User: This target sets a mixed problem. Its surface offers greasy and aromatic side chains, but acidic ones are scattered among and around them. A binder has to cover the first while coping with the charge of the second. The target is the calcium binding protein CcbP from Anabaena, and the binder is a 69-residue minibinder. Here are the two chains.

Target sequence: MENKKIQQTNKSREKRIYDEIIVDCYDEIEQMMGWWYYLDNTLKFPFTAKCIKTKNISPLKIGETVKAIGMGALEDCESDMFVIIEWCGRKLGVPFAQLEPAKSHTQAGQVAEDWRYWSRH

Starting binder sequence: MRKATKAEKMKAIARSVRRLAGKLGLTEKDADAVENAGSAEEMLRVLARLEKKSKNKKFMQAPMGFLAN

Modelled complex:
């Protein structure tokens, strides 16, 4: 029963990714742009988020709360999706995969899970 | 991950504009103009023109920055 729910959730996530997020995107660059535009439209900046994993390029620690204020520039997102956060009186780009939107039961939380799923696979 | 070439960026931009043109109040002829641009410089001029016409200027500004850099 539990494994069926997980498989159905992942199947629904994959359907959403391929049918909505990267529909008609064929190569890696097209898929990156598809994700960027989808995230830019869906995340409804600004929003509060929590760091849920560490990354070598980011100063965030697990548990830290930040305010995400926009997407990183498209040209800066060629290899990963970055969001701009307000942190310690400064603005910086951090990997979106690091963040969990505070309202996780919203579309923002859903797309955060979708992106982490896609970026792992 | 490797950095995209100008040609790769131009192809992706043209397809993205065509895919989303209706949502942004742009026509199929607008998408044709982007696709048929013969150089990055020409495509930038086309994108700038479409930005003035589009209801979502941020959407048009992003691909201009991507192509220019």
């Amino acid at each position: 029963m539990e494994n069926k729910k997980i498989q159905q959730t992942n199947k629904s996530r994959e359907k959403r990714i391929y049918d909505e997020i990267i529909v008609d995107c064929y190569d890696e660059i097209e898929q990156m742009m598809g994700w960027w535009y989808y995230l830019d439209n869906t995340l409804k900046f600004p929003f509060t988020a929590k760091c849920i994993k560490t990354k070598n390029i980011s100063p965030l620690k697990i548990g830290e709360t930040v305010k995400a204020i926009g997407m990183g520039a498209l040209e800066d997102c060629e290899s990963d999706m970055f969001v701009i956060i307000e942190w310690c009186g400064r603005k910086l780009g951090v990997p979106f995969a690091q963040l969990e939107p505070a309202k996780s039961h919203t579309q923002a939380g859903q797309v955060a899970e979708d992106w982490r799923y896609w970026s792992r696979h | 991950m490797r950095k995209a070439t100008k040609a790769e960026k131009m192809k992706a931009i043209a397809r993205s504009v065509r895919r989303l043109a209706g949502k942004l109040g742009l026509t199929e002829k607008d998408a044709d103009a982007v696709e048929n641009a013969g150089s990055a410089e020409e495509m930038l001029r086309v994108l700038a023109r479409l930005e003035k016409k589009s209801k979502n200027k941020k959407f048009m500004q992003a691909p201009m920055g991507f192509l220019a850099n």

How does the starting design sit on the target?

Model: First, a caution: the structures and the binding outcomes we discuss are all computed, and nothing here was measured. In the model, helix 1 and helix 4 of the binder do most of the work. Binder Phe66 packs on target Ile29, Met32, Met33 and Leu74, and on the acids Glu75 and Glu78. Binder Phe59 and Ala62 lie against target Tyr37, and Ala62 also meets Trp36. Around them, binder Lys9, Arg15 and Lys58 form salt bridges with target Glu78, Glu30 and Asp40.

User: Start at the binder's first residue, in the loop before helix 1. Is the M1F variant predicted to bind the target more strongly?

Model: No, it is predicted to bind more weakly, so the starting design remains the best design so far. Binder Met1 packs on target Glu28, while Phe1 packs on target Ser79 instead. One polar neighbour replaces another, and the contacts don't clearly explain the drop.

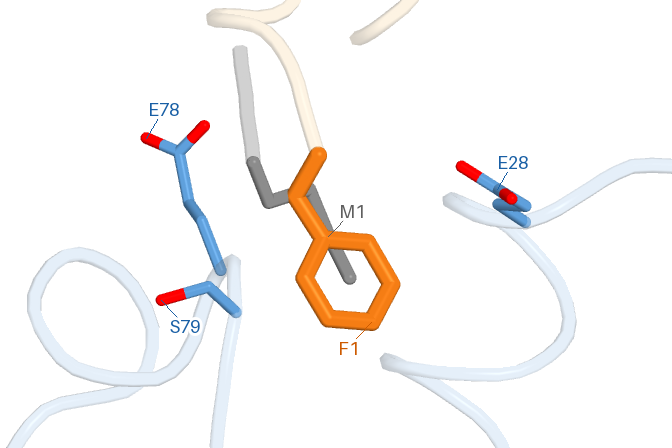
M1F on the binder, with the old side chain in gray, the new one in orange, and target residues Glu28, Glu78 and Ser79 in blue. Only one of the repeated predictions is pictured each time, with dashes for its possible hydrogen bonds; the text follows the consensus of the predictions, so the two can differ.

User: Now helix 1, where binder Ser16 lies close to target Met33 and Tyr37. True or false: S16T would boost the binder's predicted affinity for the target.

Model: True, predicted affinity goes up, and S16T is carried forward. Ser16 only grazes Met33 and Tyr37, whereas Thr16 packs on both. The extra methyl group probably gives these greasy neighbours more to rest on. Nearby, binder Arg15 gains a hydrogen bond to the backbone of target Asp24, and Arg19 gains a salt bridge with target Glu30.

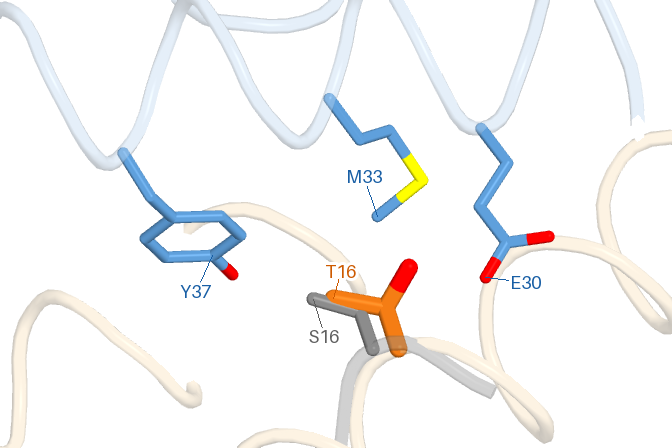
S16T on the binder, beside target residues Glu30, Met33 and Tyr37.

User: With Thr16 in place, look one turn back along helix 1, at the alanine that packs on target Ile29 and Glu30. What is the expected affinity change for the A12V variant?

Model: A large decrease is predicted, so the best design so far keeps Ala12. Val12 still packs on Ile29 and Glu30 and adds target Met33. But binder Ile13 loses its packing on Met33, and Arg19 loses its salt bridge with Glu30, while Phe59 gains contact with target Asn41. The likely reading is that a larger side chain crowds this spot and disturbs its neighbours.

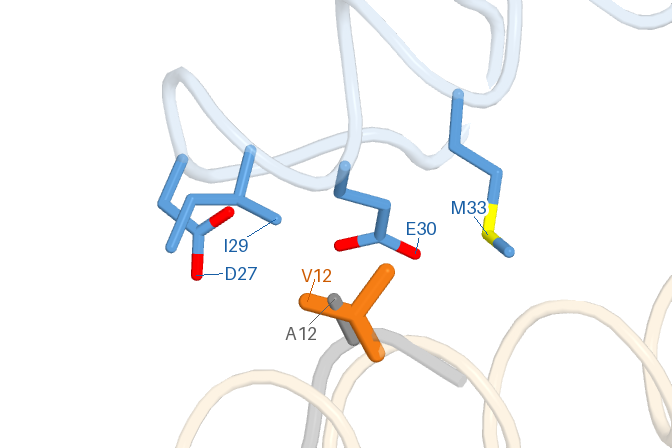
A12V on the binder, beside target residues Asp27, Ile29, Glu30 and Met33.

User: On helix 4, binder Gly65 sits near target Glu75. If we make G65R, do we lose predicted affinity?

Model: Yes, predicted affinity falls, and Gly65 stays. The glycine has only slight contact with Glu75; Arg65 packs on it and forms a salt bridge. Meanwhile, binder Lys9 loses its salt bridge with target Glu78. One charge pair is gained and another lost, which doesn't by itself explain a decline.

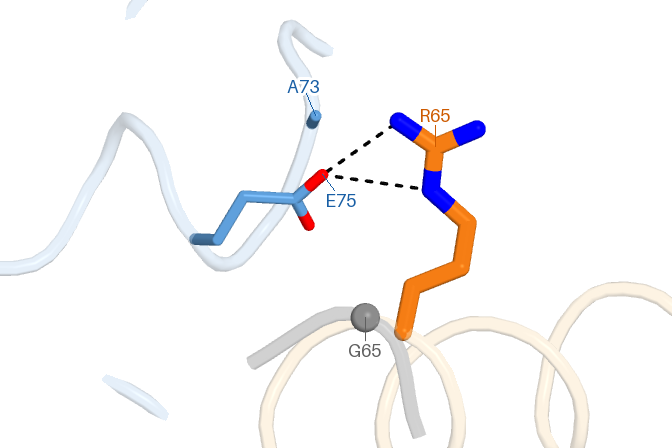
G65R on the binder, beside target residues Ala73 and Glu75.

User: Next door is Phe66, which packs on target Ile29, Met33, Leu74, Glu75 and Glu78. Is the F66R variant going to bind the target worse, by prediction?

Model: Yes, much worse, so Phe66 is retained. The model doesn't settle on a position for Arg66, and none of the phenylalanine's contacts can be counted on. Although acids are nearby, a charged side chain is probably a poor substitute for an aromatic one against Ile29, Met33 and Leu74.

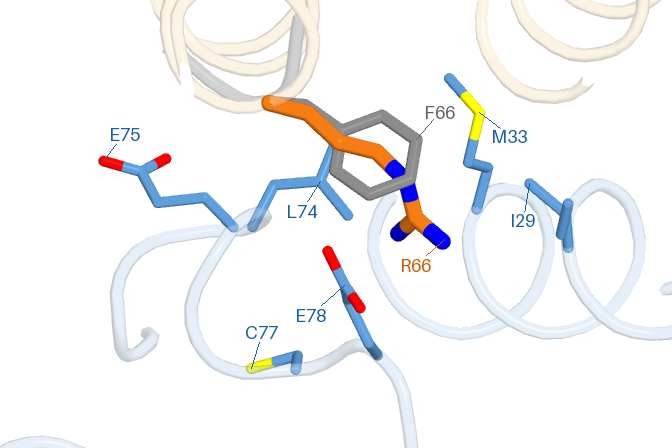
F66R on the binder, beside target residues Ile29, Met33, Leu74, Glu75, Cys77 and Glu78.

User: Binder Lys55 is in the loop leading to helix 4. Should K55A be considered a gain-of-binding variant?

Model: No, binding is predicted to be neutral, and the best design so far is unchanged. Neither Lys55 nor Ala55 keeps a lasting contact with the target, so there is probably little here for the mutation to alter.

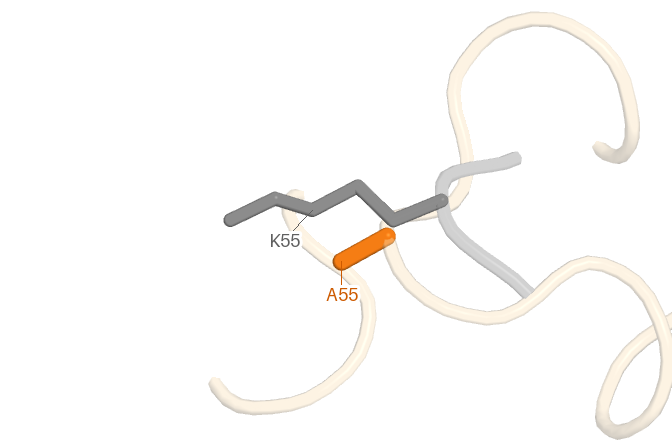
K55A on the binder, with no target residue close enough to be drawn.

User: Back on helix 1, binder Glu8 packs on target Ile29. Is the E8Y variant predicted to bind the target more strongly?

Model: No, it is predicted to bind far more weakly, and Glu8 stays. Tyr8 keeps the packing on Ile29, and adds both packing and a hydrogen bond to target Asp27. On paper that is a richer set of contacts, so they don't explain the loss.

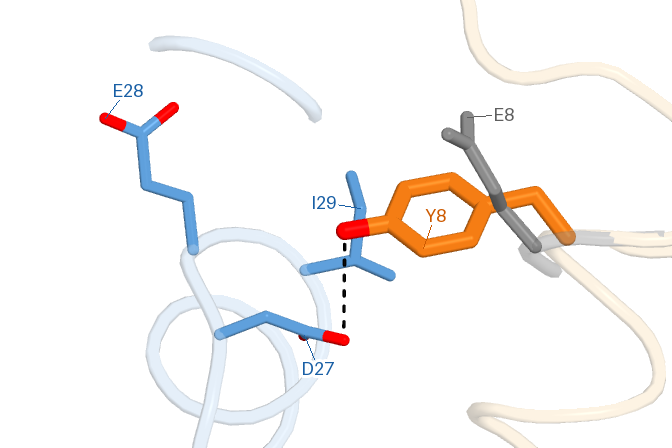
E8Y on the binder, beside target residues Asp27, Glu28 and Ile29.

User: Helix 4 carries a proline at position 63, near target Tyr37 and Leu74. True or false: P63I would boost the binder's predicted affinity for the target.

Model: True, predicted affinity goes up by a large margin, and P63I joins S16T in the best design so far. Pro63 has only slight contact with Tyr37 and Leu74, while Ile63 packs on target Met33. Elsewhere, binder Arg19 now packs on target Asp24, Lys23 on Tyr37, and Asn56 hydrogen-bonds to Asn41. There are losses too: Ala12 leaves Glu30, Thr16 leaves Tyr37, and Phe59 gives up its backbone hydrogen bond to Tyr37. Isoleucine also suits a helix better than proline does, which may contribute.

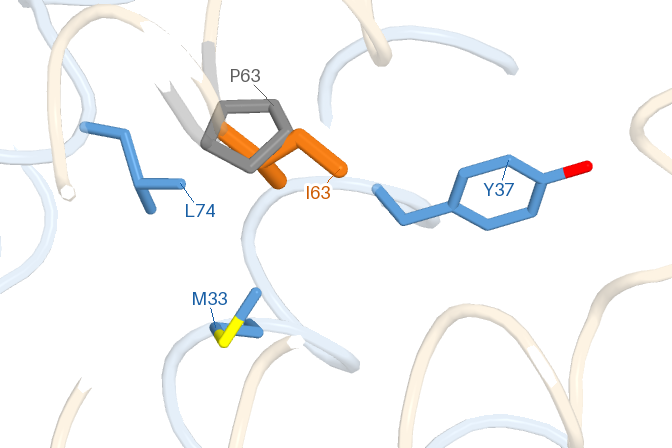
P63I on the binder, beside target residues Met33, Tyr37 and Leu74.

User: From that design, take binder Arg19 on helix 1, which packs on target Asp24. What is the expected affinity change for the R19K variant?

Model: None to speak of is predicted, so Arg19 remains. Lys19 still packs on Asp24 and hydrogen-bonds to the backbone of target Val23, while binder Lys23 loses its packing on Tyr37. Both side chains are positively charged, which probably suits the acidic neighbour equally well.

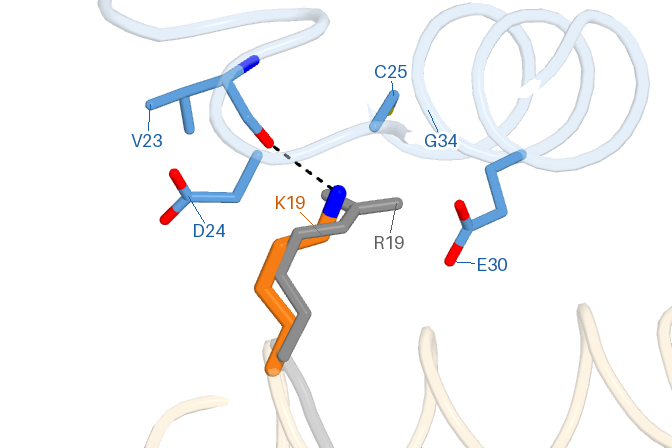
R19K on the binder, beside target residues Val23, Asp24, Cys25, Glu30 and Gly34.

User: Binder Lys9, near the start of helix 1, now has only slight contact with target Glu78. If we make K9A, do we lose predicted affinity?

Model: No, predicted affinity is kept, though without a gain to carry forward. Ala9 has no lasting contact with the target. Around it, binder Ala12 gains packing on Met33 as Ile63 loses it. Lys9 was contributing little contact, so its removal plausibly costs little.

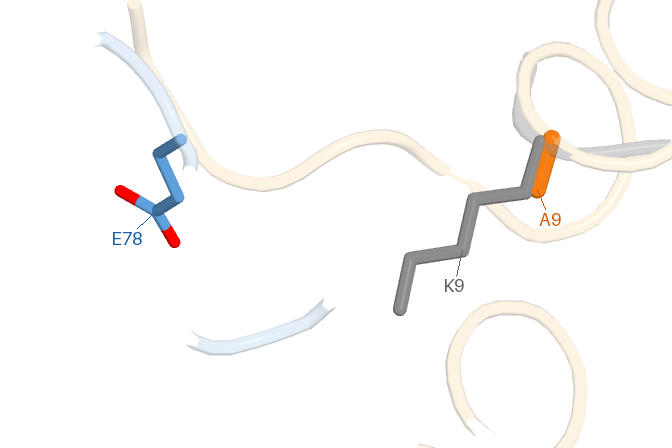
K9A on the binder, beside target residue Glu78.

User: At the binder's far end, Asn69 packs on target Glu75. Is the N69Q variant going to bind the target worse, by prediction?

Model: No, about equally, and Asn69 stays. Gln69 packs on Glu75 just as Asn69 does, which fits two side chains of similar polar character. The model also loses binder Ala4's backbone hydrogen bond to Glu78 and Ile63's packing on Met33, without a predicted penalty.

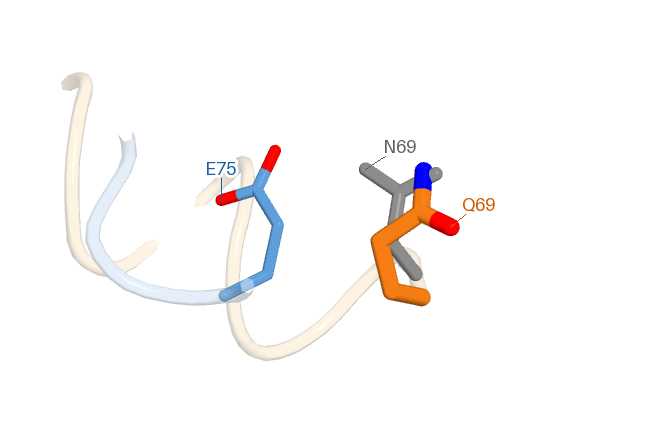
N69Q on the binder, beside target residue Glu75.

User: Return to Arg19 with the opposite charge. Should R19E be considered a gain-of-binding variant?

Model: No, it is predicted to lose binding, so Arg19 is kept. Glu19 still packs on target Asp24, but now two negative charges lie close together. Their repulsion is a likely reason for the decline, and it agrees with R19K, which keeps the positive charge and holds level.

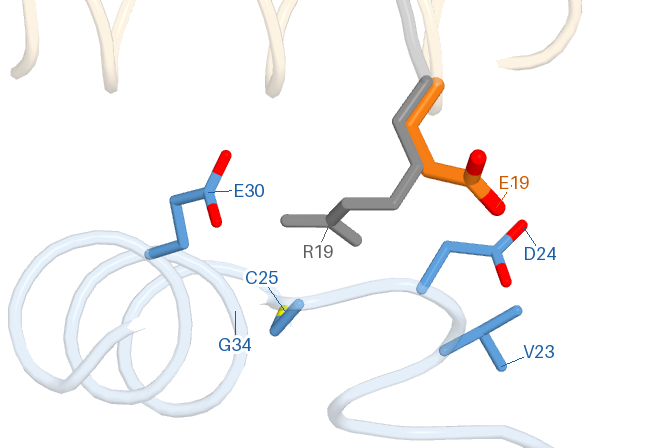
R19E on the binder, beside target residues Val23, Asp24, Cys25, Glu30 and Gly34.

User: Binder Arg15 packs on target Glu30 and forms salt bridges with Asp27 and Glu30. Is the R15W variant predicted to bind the target more strongly?

Model: No, its predicted binding is comparable, and Arg15 stays. Trp15 gives up both salt bridges but keeps its packing on Glu30, adds target Tyr26, and hydrogen-bonds to the backbone of Asp24. Binder Arg19 also gains a hydrogen bond to the backbone of Val23. Aromatic packing may offset the lost charge pairs.

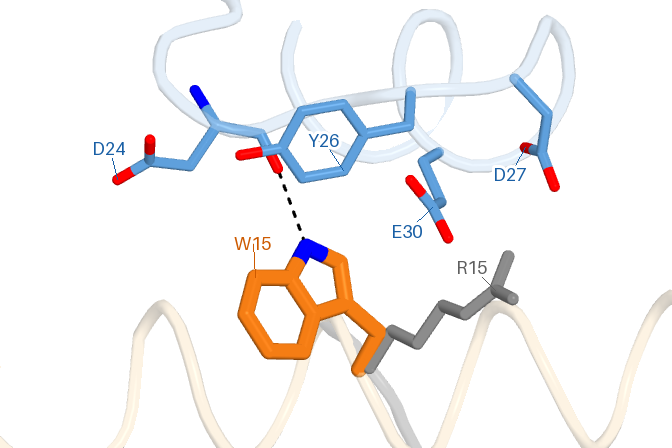
R15W on the binder, beside target residues Asp24, Tyr26, Asp27 and Glu30.

User: Binder Leu20, further along helix 1, packs on target Tyr37. True or false: L20M would boost the binder's predicted affinity for the target.

Model: False; predicted affinity stays level, and Leu20 remains. Met20 packs on the same tyrosine. Both side chains are greasy and similar in size, so either probably serves here.

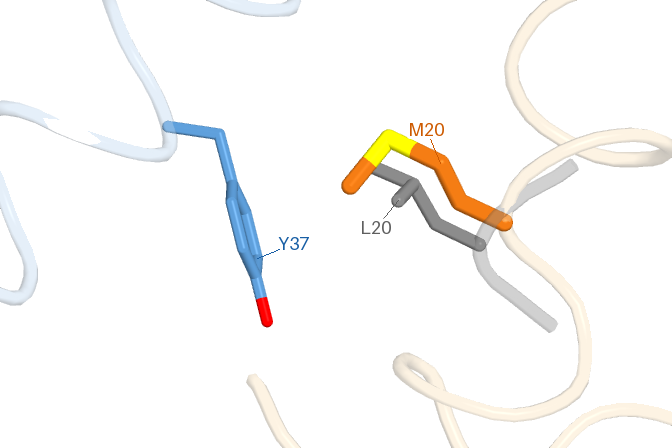
L20M on the binder, beside target residue Tyr37.

User: Position 12 again, now in the design with Ile63, where binder Ala12 packs on target Ile29. What is the expected affinity change for the A12I variant?

Model: A large decrease is predicted, and Ala12 stays. Ile12 reaches Ile29, Glu30 and Met33, yet binder Ala4 loses its packing on Ile29 and Ile13 loses its packing on Met33. As with A12V, added bulk touches more of the target itself but probably displaces its neighbours.

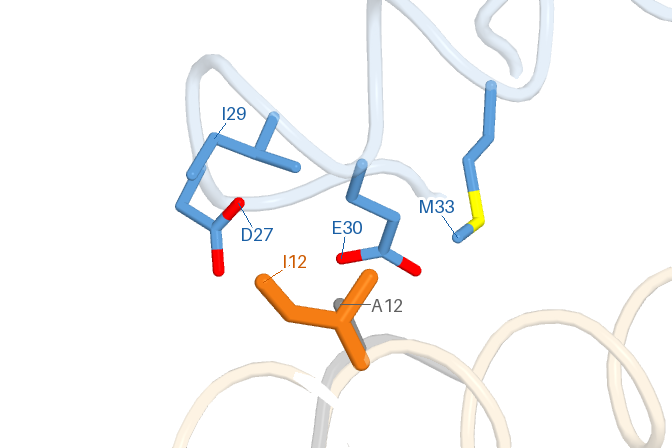
A12I on the binder, beside target residues Asp27, Ile29, Glu30 and Met33.

User: That brings up binder Ala4, in the loop before helix 1, which packs on target Ile29 and makes a backbone hydrogen bond to Glu78. If we make A4G, do we lose predicted affinity?

Model: No, predicted affinity is kept, and the best design so far is unchanged. Gly4 loses the packing on Ile29 but retains the backbone hydrogen bond, and binder Ala12 gains packing on Glu30. The alanine's methyl group is small, so its loss may matter little.

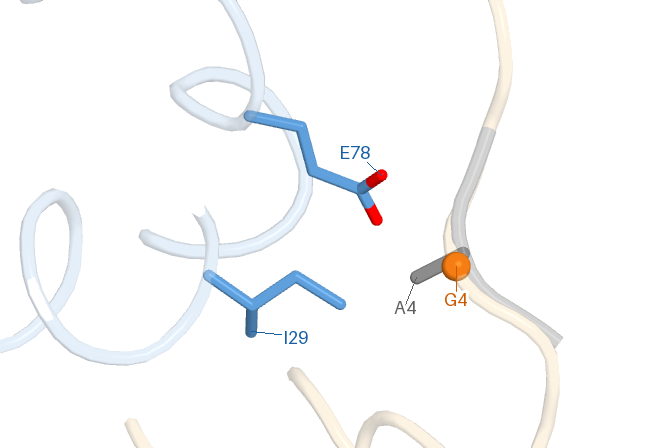
A4G on the binder, beside target residues Ile29 and Glu78.

User: Binder Ile13 packs on target Met33 from helix 1. Is the I13W variant going to bind the target worse, by prediction?

Model: Yes, much worse, so Ile13 is retained. Trp13 still packs on Met33, but binder Phe66 loses its packing on both Ile29 and Met33, and Ala4 loses its backbone hydrogen bond to Glu78. The larger ring system probably takes room that Phe66 needs.

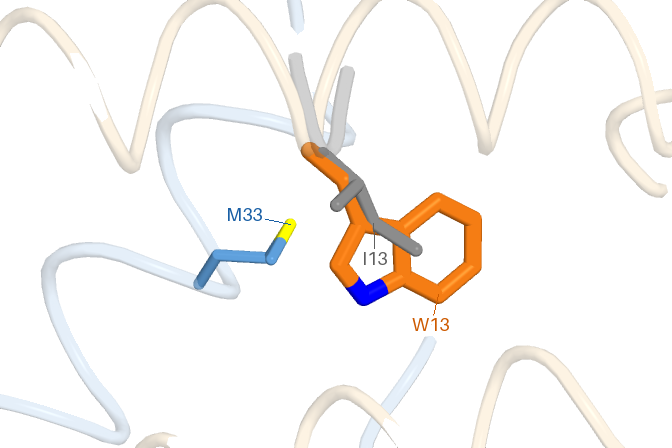
I13W on the binder, beside target residue Met33.

User: Back to the binder's first residue, where Met1 now packs on target Ser79. Should M1K be considered a gain-of-binding variant?

Model: No, binding is predicted to be neutral, and Met1 stays. Lys1 makes no lasting contact with the target, even with Glu28 and Glu78 in the area. The methionine's packing on Ser79 therefore seems to be worth little.

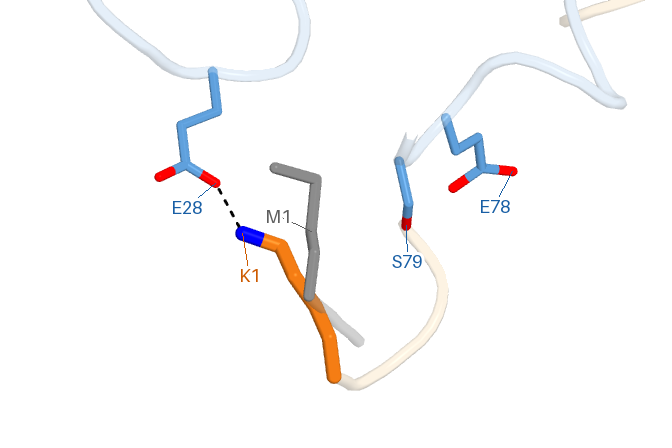
M1K on the binder, beside target residues Glu28, Glu78 and Ser79.

User: Binder Lys3, in the same loop, has slight contact with target Glu78. Is the K3E variant predicted to bind the target more strongly?

Model: No, its predicted binding is comparable, so Lys3 stays. Glu3 has the same slight contact with Glu78. The charge is reversed beside an acid, but the contact is probably too weak for that to count.

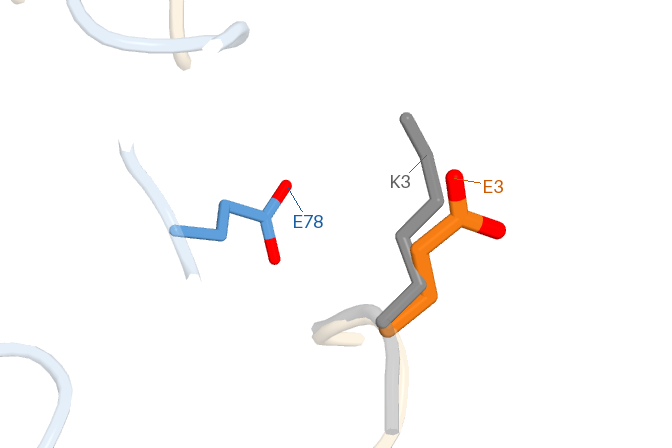
K3E on the binder, beside target residue Glu78.

User: Which design stands as the overall best, and what does this target want from a binder?

Model: The overall best is the starting design with S16T + P63I, predicted to bind far more strongly than the start.

Final binder sequence: MRKATKAEKMKAIARTVRRLAGKLGLTEKDADAVENAGSAEEMLRVLARLEKKSKNKKFMQAIMGFLAN

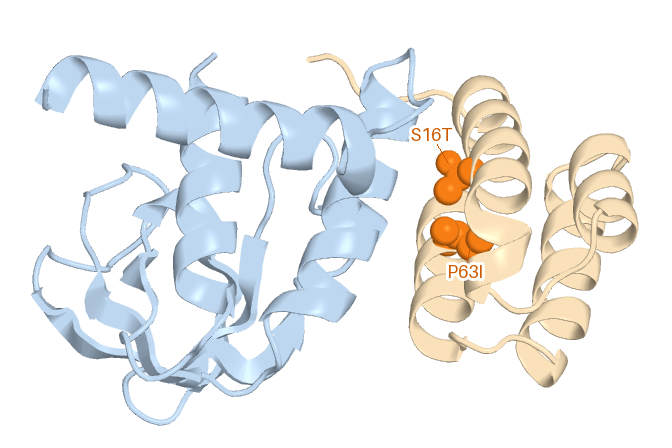
The whole final complex, with the target in pale blue, the binder in pale orange, and the side chains changed by S16T and P63I as orange spheres.

The predictions favor a closely fitted greasy core. Binder position 66 needs a large aromatic such as Phe to cover target Ile29, Met33 and Leu74; Arg fails there. Position 13 favors Ile over the bulkier Trp, and position 12 favors Ala, since both Val and Ile cost a great deal. Position 20 accepts Leu or Met against Tyr37. Thr at 16 and Ile at 63 are the two predicted gains, both near Met33. Packing on Met33 may not be the whole story for Ile63, because that contact disappears in K9A and N69Q without a predicted loss.

Charge matters by location. Position 19, beside target Asp24, favors Arg or Lys and disfavors Glu. Yet salt bridges are no guarantee: G65R gains one and is predicted to weaken binding, while R15W gives up two and holds level. Binder Lys58 pairs with target Asp40, and Phe59 and Ala62 cover Trp36 along with Tyr37 or Leu74, but no mutation tests those three.

Positions 3, 4, 9, 55 and 69 tolerate the changes tried. Position 1 tolerates Lys, though Phe was predicted to be worse in the starting design. Avoid adding bulk at 12 or 13, and be wary of Tyr at 8 and Arg at 65, even where the new side chain seems to gain contacts.